# Nanobody variants against an AraC-type arabinose-binding domain

The target is an AraC-type arabinose-binding/dimerisation domain-containing protein from Burkholderiales.

Target sequence: MIDLKIKHHFSGREYAKEMTLPARHYAETHSHNFDHLSILARGTVTVTIDGVEEMHVGPTCITIRAGQVHHIEALTDSVWFCVHAHEGTDPDKVDSVLIKEA

Starting nanobody, numbered sequentially along the chain: QVQLVESGGGLVQPGGSLRLSCAASGFTFSDYSMNWVRQPPGKGLEWVSGIYYLTDFQTYADSVEGRFTIIRDNDKKMVYLQMTSLKTEDTAVYYCAREDREKKGYRFIELQVEGQGTQVTVSS

In silico complex, binder last:
């Protein structure tokens, strides 16, 4: 029901997935095959990684290690980017490369 | 058994102040974010304020920001709503709610309302 307003950004060497998360909503992200950066561009969220919950106030940047699943809860309206090293440019295929299958 | 008991409501004139209380039992209070929601006459529930359990970060609906303050006391297992500059549109039954900690995939934050609420009436 919620529209994350996902936007895909490709440089040819990096991929950024931009998500808009309204206050009082949460999302679980998939674990990934590689380390990546998550950027909270605006807003206040909590991030839970391996059962450890922390509050973050944007703008800030968090390193997510390969294999970690993280939950993001927005305390205020927030804009979040997941940034990966990635040379592809196809938004329909990027998840198959980056997301680790359980 | 989770129990939430609201109190402190009453009749107050516009511009007045009131402090609501919520006594919690039946769960580890300090592990949960707590919220206030309200139900105006003839309307559904609307979210008013929340307080994050780890840092006491406070959030407010636009309609009450600057007028209401949410406060928690983990030792007493209490959450309060200090209301000032009350308006007639603040008239409602107020409930405290525990935030649901079970997060599976993507969804709304669910709030668990358990009590009977406390009536706040703002009238001249």
């Amino acid at each position: 029901m919620i529209d994350l307003k996902i936007k895909h950004h490709f440089s040819g060497r990096e991929y950024a997935k931009e998500m808009t998360l309204p206050a009082r909503h949460y999302a679980e992200t998939h674990s990934h095959n590689f380390d990546h950066l998550s950027i909270l561009a605006r807003g206040t969220v909590t991030v839970t990684i391996d059962g450890v919950e922390e509050m973050h106030v944007g703008p800030t940047c968090i390193t997510i290690r390969a294999g970690q699943v993280h939950h993001i809860e927005a305390l205020t309206d927030s804009v979040w980017f997941c940034v990966h090293a990635h040379e592809g440019t196809d938004p329909d295929k990027v998840d198959s490369v980056l997301i680790k299958e359980a | 058994q989770v129990q939430l008991v609201e109190s402190g409501g009453g009749l107050v004139q516009p511009g007045g102040s009131l402090r609501l209380s919520c006594a919690a039992s039946g769960f580890t209070f300090s592990d949960y974010s707590m919220n206030w929601v309200r139900q105006p006459p003839g309307k559904g529930l609307e979210w008013v304020s929340g307080i994050y359990y780890l840092t006491d970060f406070q959030t407010y609906a636009d309609s009450v920001e600057g007028r209401f303050t949410i406060i928690r006391d983990n030792d007493k297992k209490m959450v309060y709503l200090q209301m000032t500059s009350l308006k007639t549109e603040d008239t409602a039954v107020y409930y405290c709610a525990r935030e649901d900690r079970e997060k599976k995939g993507y969804r709304f934050i669910e709030l668990q309302v358990e009590g009977q609420g406390t009536q706040v009436t703002v009238s001249s």

The structures and binding effects described here, however plausible, are computed and not measured.

1. The first design, Y52I/Y106F/I109F, underperforms the starting nanobody by a wide margin in silico. In the starting complex, binder Tyr52 hydrogen-bonds to target Glu53 and rests against Thr46, Met55 and Leu75. Binder Tyr106 covers target Leu4, Tyr26 and Ala27, while binder Ile109 lies along the target strand at Arg24. The variant cannot be placed reliably. Isoleucine cannot make the side-chain bond to Glu53, but any of the mutations could contribute.

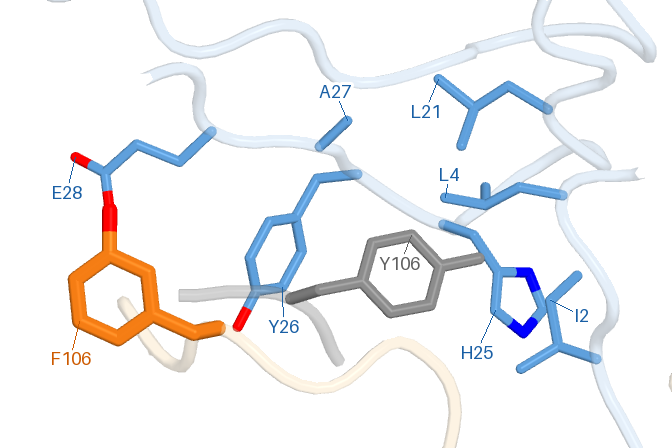
Y106F is shown with target Leu4, Tyr26 and Ala27, with the old side chain in gray, the new one in orange and target residues in blue. In every panel, a dashed line is a polar contact in that particular model; a bond that most other predictions lack is treated as absent in the text.

2. With Y52L/Y53R/Y106F, the nanobody underperforms the start in silico. Binder Tyr52 and Tyr53 both originally hydrogen-bond to target Glu53. Arginine could in principle pair with that carboxylate, but no dependable model of the complex shows whether it does. Losing both tyrosines is a plausible cost, though it cannot be separated from the change at position 106.

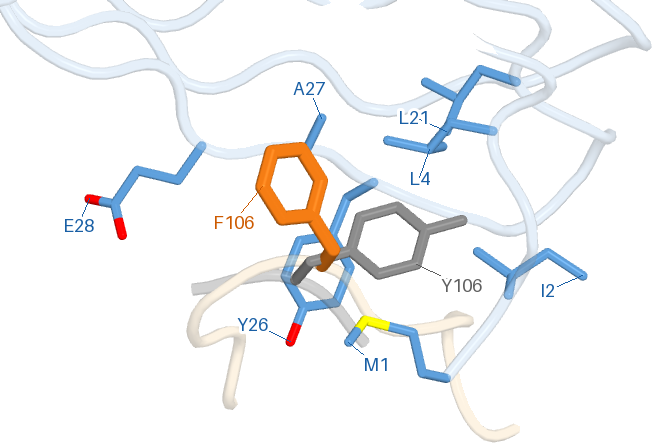
Y106F is shown among target residues including Ile2, Leu4, Tyr26 and Ala27.

3. L54F/F57L also underperforms the starting design in silico. Binder Leu54 ordinarily touches target Glu53, and binder Phe57 spreads over target Thr44, Met55, Leu75 and Thr76. Leucine may cover this largely nonpolar patch less well than a flat ring does, although the variant's binding geometry is uncertain and the two effects are not separated.

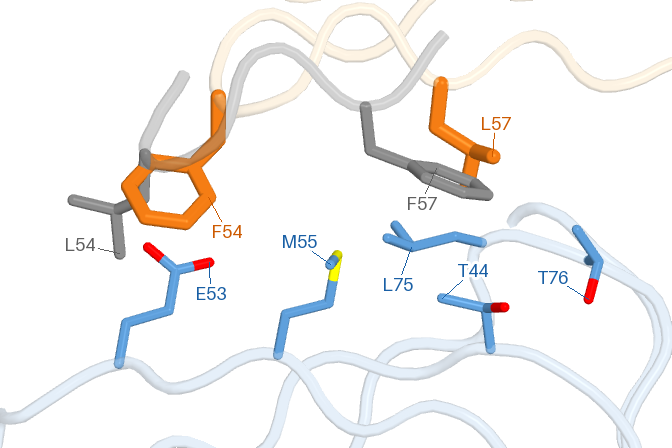
L54F and F57L appear with target Thr44, Glu53, Met55, Leu75 and Thr76.

4. Combining L54Y/T55M/F108H gives a design that underperforms the start in silico. The original binder residues Leu54, Thr55 and Phe108 meet target Glu53, Met55 and His25, respectively. Two neighbouring side chains grow larger and the ring at 108 becomes more polar. Crowding is one possible explanation, but the new contacts cannot be established.

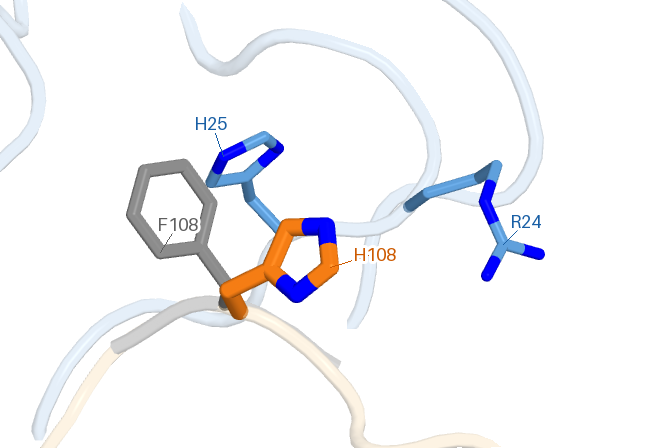
F108H is shown beside target Arg24 and His25.

5. The T59P/G105L/Y106G design heavily underperforms the start in silico. Before mutation, binder Thr59 leans on target Leu75, binder Gly105 just grazes target residues 26 to 28, and binder Tyr106 lies over target Leu4, Tyr26 and Ala27. Proline restricts the backbone, and the other mutations rearrange bulk and flexibility in the long binding loop. Either disturbance might explain why no convincing complex emerges.

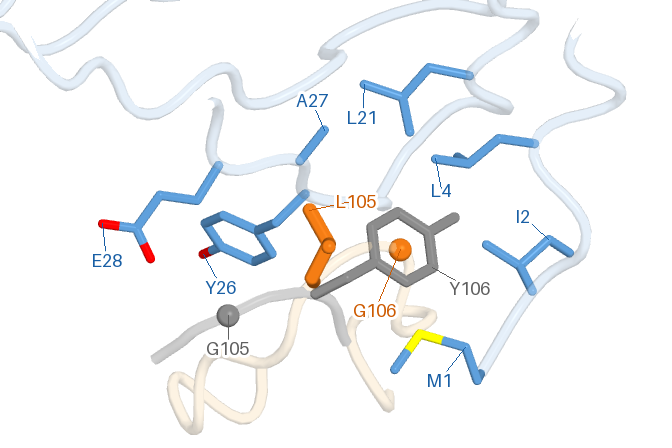
G105L and Y106G appear with target Leu4, Tyr26, Ala27 and Glu28.

6. On its own, L54N underperforms the starting nanobody by a large margin in silico. Binder Leu54 has only target Glu53 as a partner, yet a polar replacement of similar size leaves the nanobody without a well-defined placement. This suggests that nonpolar character matters here, perhaps to shelter the glutamate where the binder's tyrosines bond to it.

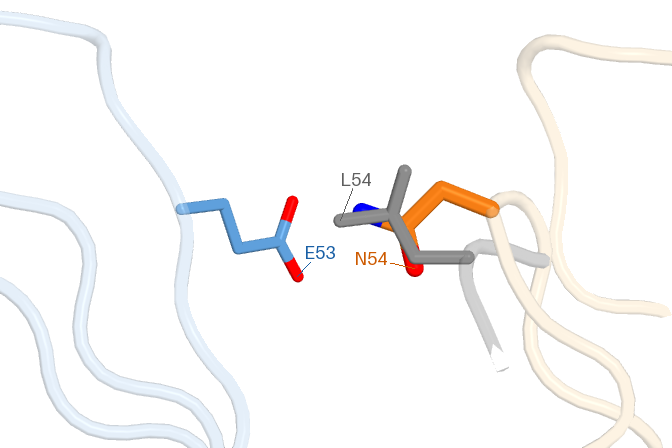
L54N is shown next to target Glu53.

7. Y106V/I109V outperforms the start in silico and becomes the best design so far. Binder Val106 keeps contact with target Leu4 and Ala27, gives up Tyr26 and reaches Ile2. Binder Val109 also lets go of Tyr26, while preserving the main-chain hydrogen bond to target Arg24 and contact with Arg24, His25 and Glu73. Valine favors an extended backbone, which may suit a loop running alongside a target strand, but the gain belongs to the pair.

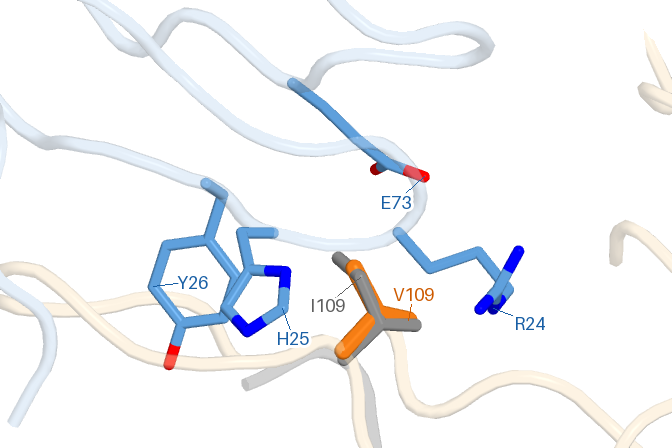
I109V is shown with target Arg24, His25, Tyr26 and Glu73.

8. Adding F108E yields a design that outperforms design 7 in silico, and the mutation is carried forward. Binder Phe108 simply lies against target His25. Glutamate retains that contact and adds a salt bridge to target Arg24. The likely advantage is a negative charge beside a basic residue, where the phenyl ring offers mainly nonpolar surface.

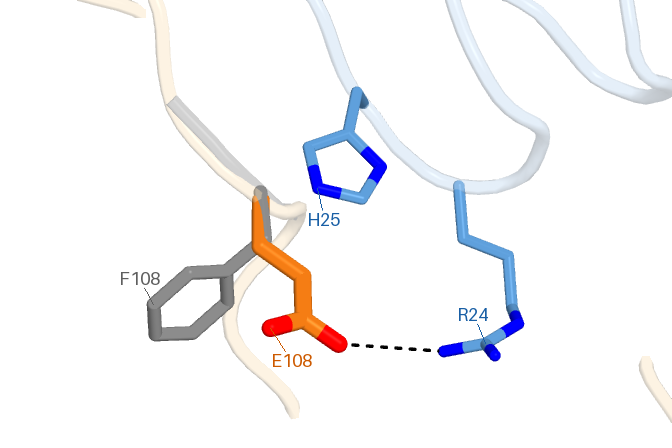
F108E appears alongside target Arg24 and His25.

9. In silico, T59G greatly underperforms design 8, the best design so far. Glycine loses the threonine's contact with target Leu75, and the effect spreads. Binder Tyr52 and Phe57 both lose contact with target Met55, and Tyr52 no longer nestles against target Glu53, although it gains a hydrogen bond to Thr46. Thr59 thus appears to help seat the nearby aromatic residues.

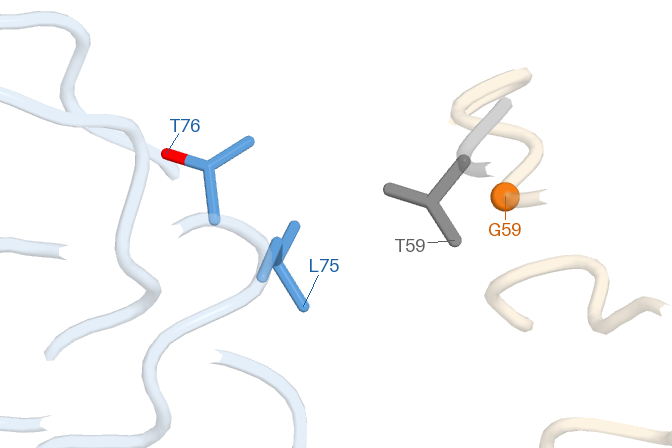
T59G is shown near target Leu75 and Thr76.

10. T59A, at the same position, underperforms design 8 in silico. Alanine likewise makes no lasting contact with the target, but the wider rearrangement seen with glycine is absent and the penalty is smaller. A methyl group may preserve the local structure while being too short to reach target Leu75.

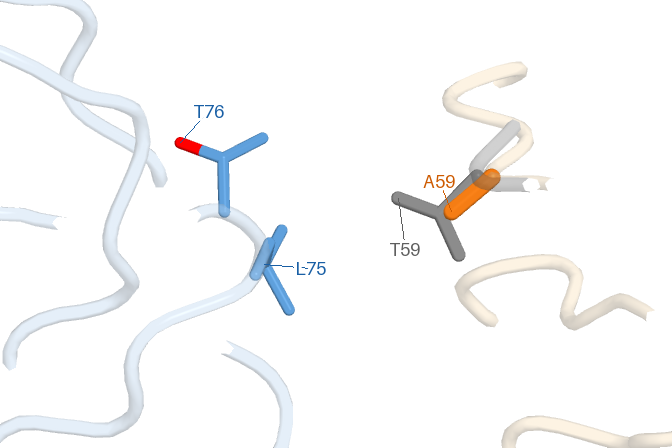
T59A is shown near target Leu75 and Thr76.

11. K103Y/V106S roughly matches design 8 in silico and is not retained. Binder Tyr103 keeps the lysine's contacts with target Tyr26 and His71 but forfeits its salt bridge to Glu73. Binder Ser106 trades nonpolar contacts for hydrogen bonds to the backbone of target Ile2 and Glu28. Elsewhere, binder Arg101 gains a salt bridge to target Glu53. These gains and losses may cancel.

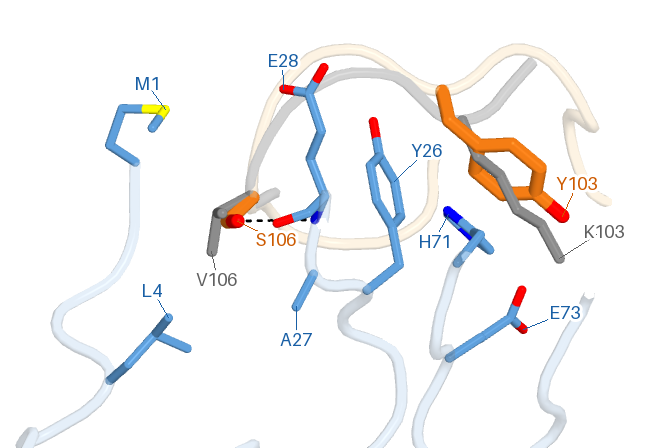
K103Y and V106S appear with target Leu4, Tyr26, Glu28, His71 and Glu73.

12. The pair F57S/K104M sharply underperforms design 8 in silico. Serine removes the binder ring that covers the patch around target Met55 and Leu75. Binder Lys104 makes a backbone hydrogen bond to target Tyr26 in the starting complex, which methionine could in principle keep. Loss of the ring is therefore the more obvious suspect, but the mutations are not isolated and the variant has no trustworthy bound structure.

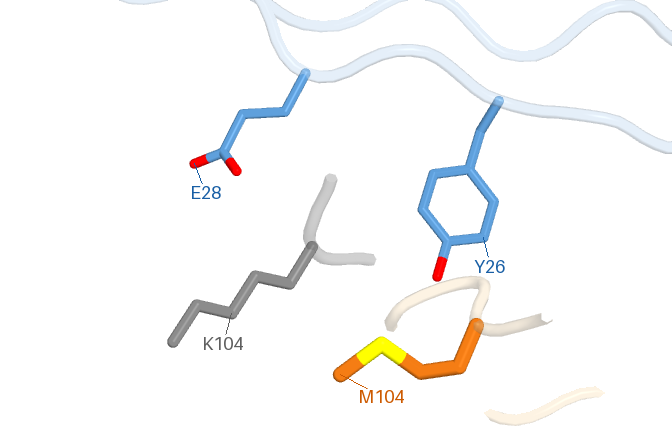
K104M is shown with target Tyr26 and Glu28, with the variant laid onto the earlier design's pose.

13. Introducing T55F/G105K produces a design that underperforms design 8 by a wide margin in silico. In that parent, binder Thr55 touches target Met55, and the backbone of binder Gly105 hydrogen-bonds to target Glu28. Both replacements are much larger and may obstruct these close approaches, though how the variant sits on the target remains unresolved.

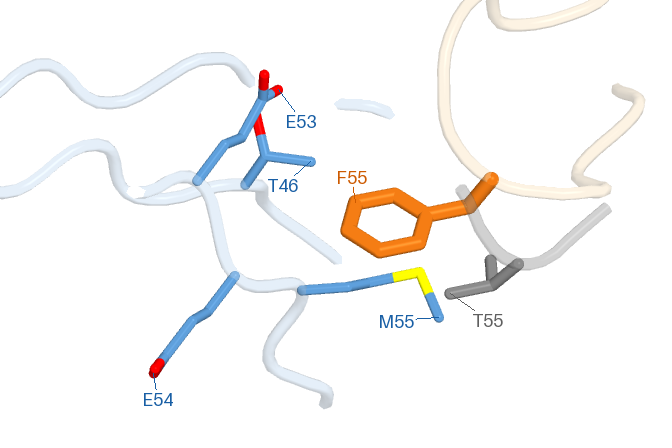
T55F appears with target Thr46, Glu53, Glu54 and Met55.

14. Tested alone, L54F underperforms design 8 in silico. The ring extends beyond target Glu53 to touch Thr46 and Glu54, and binder Tyr52 gains a hydrogen bond to Thr46. However, Tyr52 loses contact with target Met55, and binder Thr59 with target Leu75. The larger residue seems to win its own contacts by shifting its neighbours off the nonpolar patch.

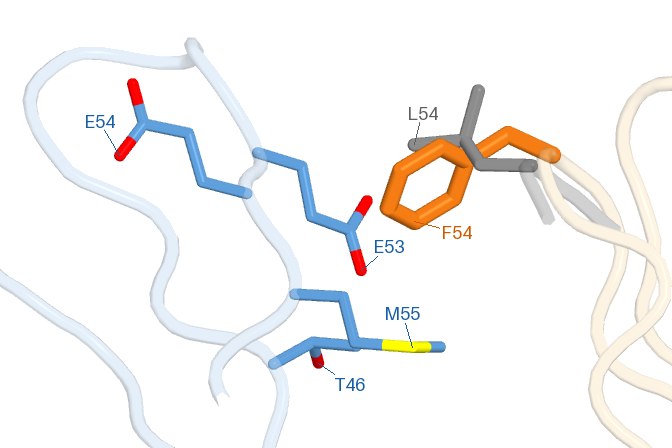
L54F is shown with target Thr46, Glu53, Glu54 and Met55.

15. D56N/K103Y/R107G outperforms design 8 in silico, and all three mutations pass into the best design so far. Binder residue 56 has no persistent target contact in either form. Binder Tyr103 touches target His71 but loses the lysine's interactions with Tyr26 and Glu73. Binder Gly107 keeps the main-chain hydrogen bond that arginine makes with target Tyr26. These contacts do not explain the improvement.

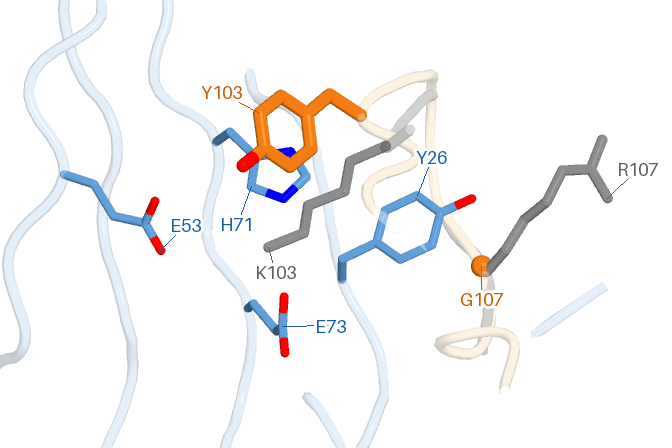
K103Y and R107G appear with target Tyr26, Glu53, His71 and Glu73.

16. The reversion Y103K outperforms design 15 in silico and is kept. Where tyrosine meets only target His71, binder Lys103 lies against Tyr26, His71 and Glu73, makes a backbone hydrogen bond to His71 and restores the salt bridge to Glu73. A flexible hydrocarbon chain with a positive tip appears well matched to this aromatic and acidic site. By implication, the preceding gain comes from D56N, R107G or both.

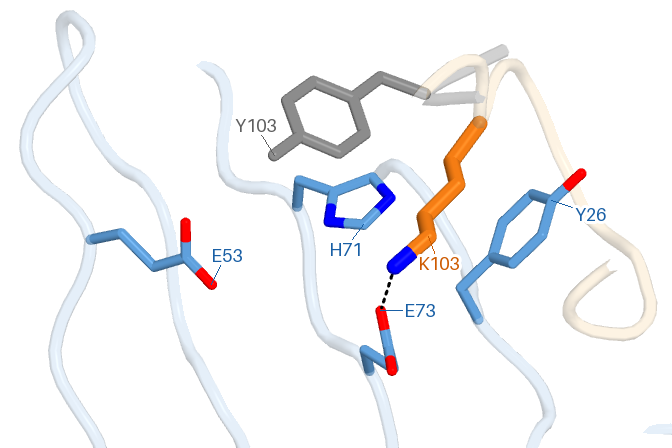
Y103K is shown with target Tyr26, Glu53, His71 and Glu73.

17. Against design 16, K103Y/V109I underperforms in silico. Binder Tyr103 still touches target Tyr26 and His71, but the salt bridge to Glu73 and the backbone bond to His71 disappear. Binder Ile109 maintains the main-chain bond to target Arg24 and adds contact with His25 and Tyr26. The result agrees with a preference for lysine at 103, while the separate effect of isoleucine is unknown.

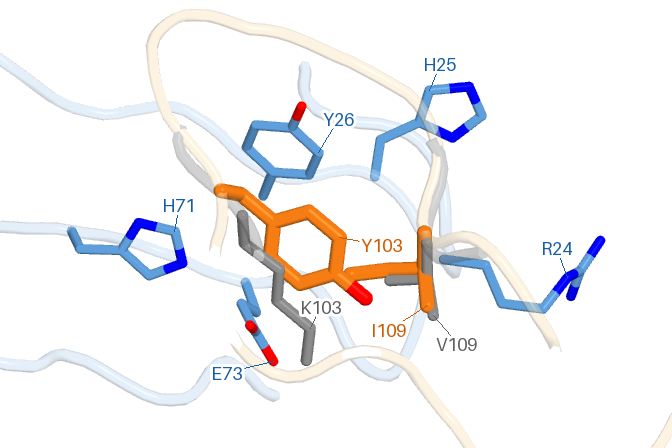
K103Y and V109I appear with target Arg24, His25, Tyr26, His71 and Glu73.

The best design overall is design 16, which carries D56N/Y106V/R107G/F108E/I109V. It far outperforms the starting nanobody in silico, and its interface is predicted with confidence.

Final sequence: QVQLVESGGGLVQPGGSLRLSCAASGFTFSDYSMNWVRQPPGKGLEWVSGIYYLTNFQTYADSVEGRFTIIRDNDKKMVYLQMTSLKTEDTAVYYCAREDREKKGVGEVELQVEGQGTQVTVSS

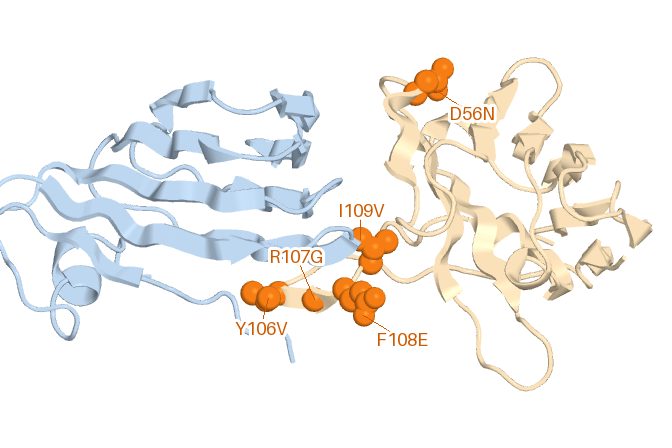
The whole final complex is shown with the target in pale blue, the binder in pale orange and the side chains that differ from the start as orange spheres.

The predictions favor a binder that engages two regions of this target. At the surface around target Glu53, Met55 and Leu75, they favor binder tyrosines at 52 and 53 to hydrogen-bond to the glutamate, a medium-sized nonpolar residue such as leucine at 54, and threonine at 59 to reach Leu75. A compact Thr55 and an aromatic Phe57 complete the binder's side of this patch. The preferences at 54 and 59 rest on single mutations, whereas the others are inferred from contacts and combined changes.

Along the target strand from Arg24 to Glu28, the predictions favor main-chain hydrogen bonds from binder positions 105, 107 and 109, in a loop with small side chains: glycine at 105 and 107, and valine at 106 and 109. Charged binder residues add to this, with lysine at 103 facing target Glu73 and glutamate at 108 near target Arg24. The salt bridge from Glu108 is the less certain, since the final model shows only its contact with target His25.

The changes to avoid, on these predictions, are a polar or bulkier residue at binder position 54, a shorter side chain at 59, and tyrosine in place of Lys103. Combinations that remove the rings at 52 or 57, or add bulk at 55 or 105, are also disfavored.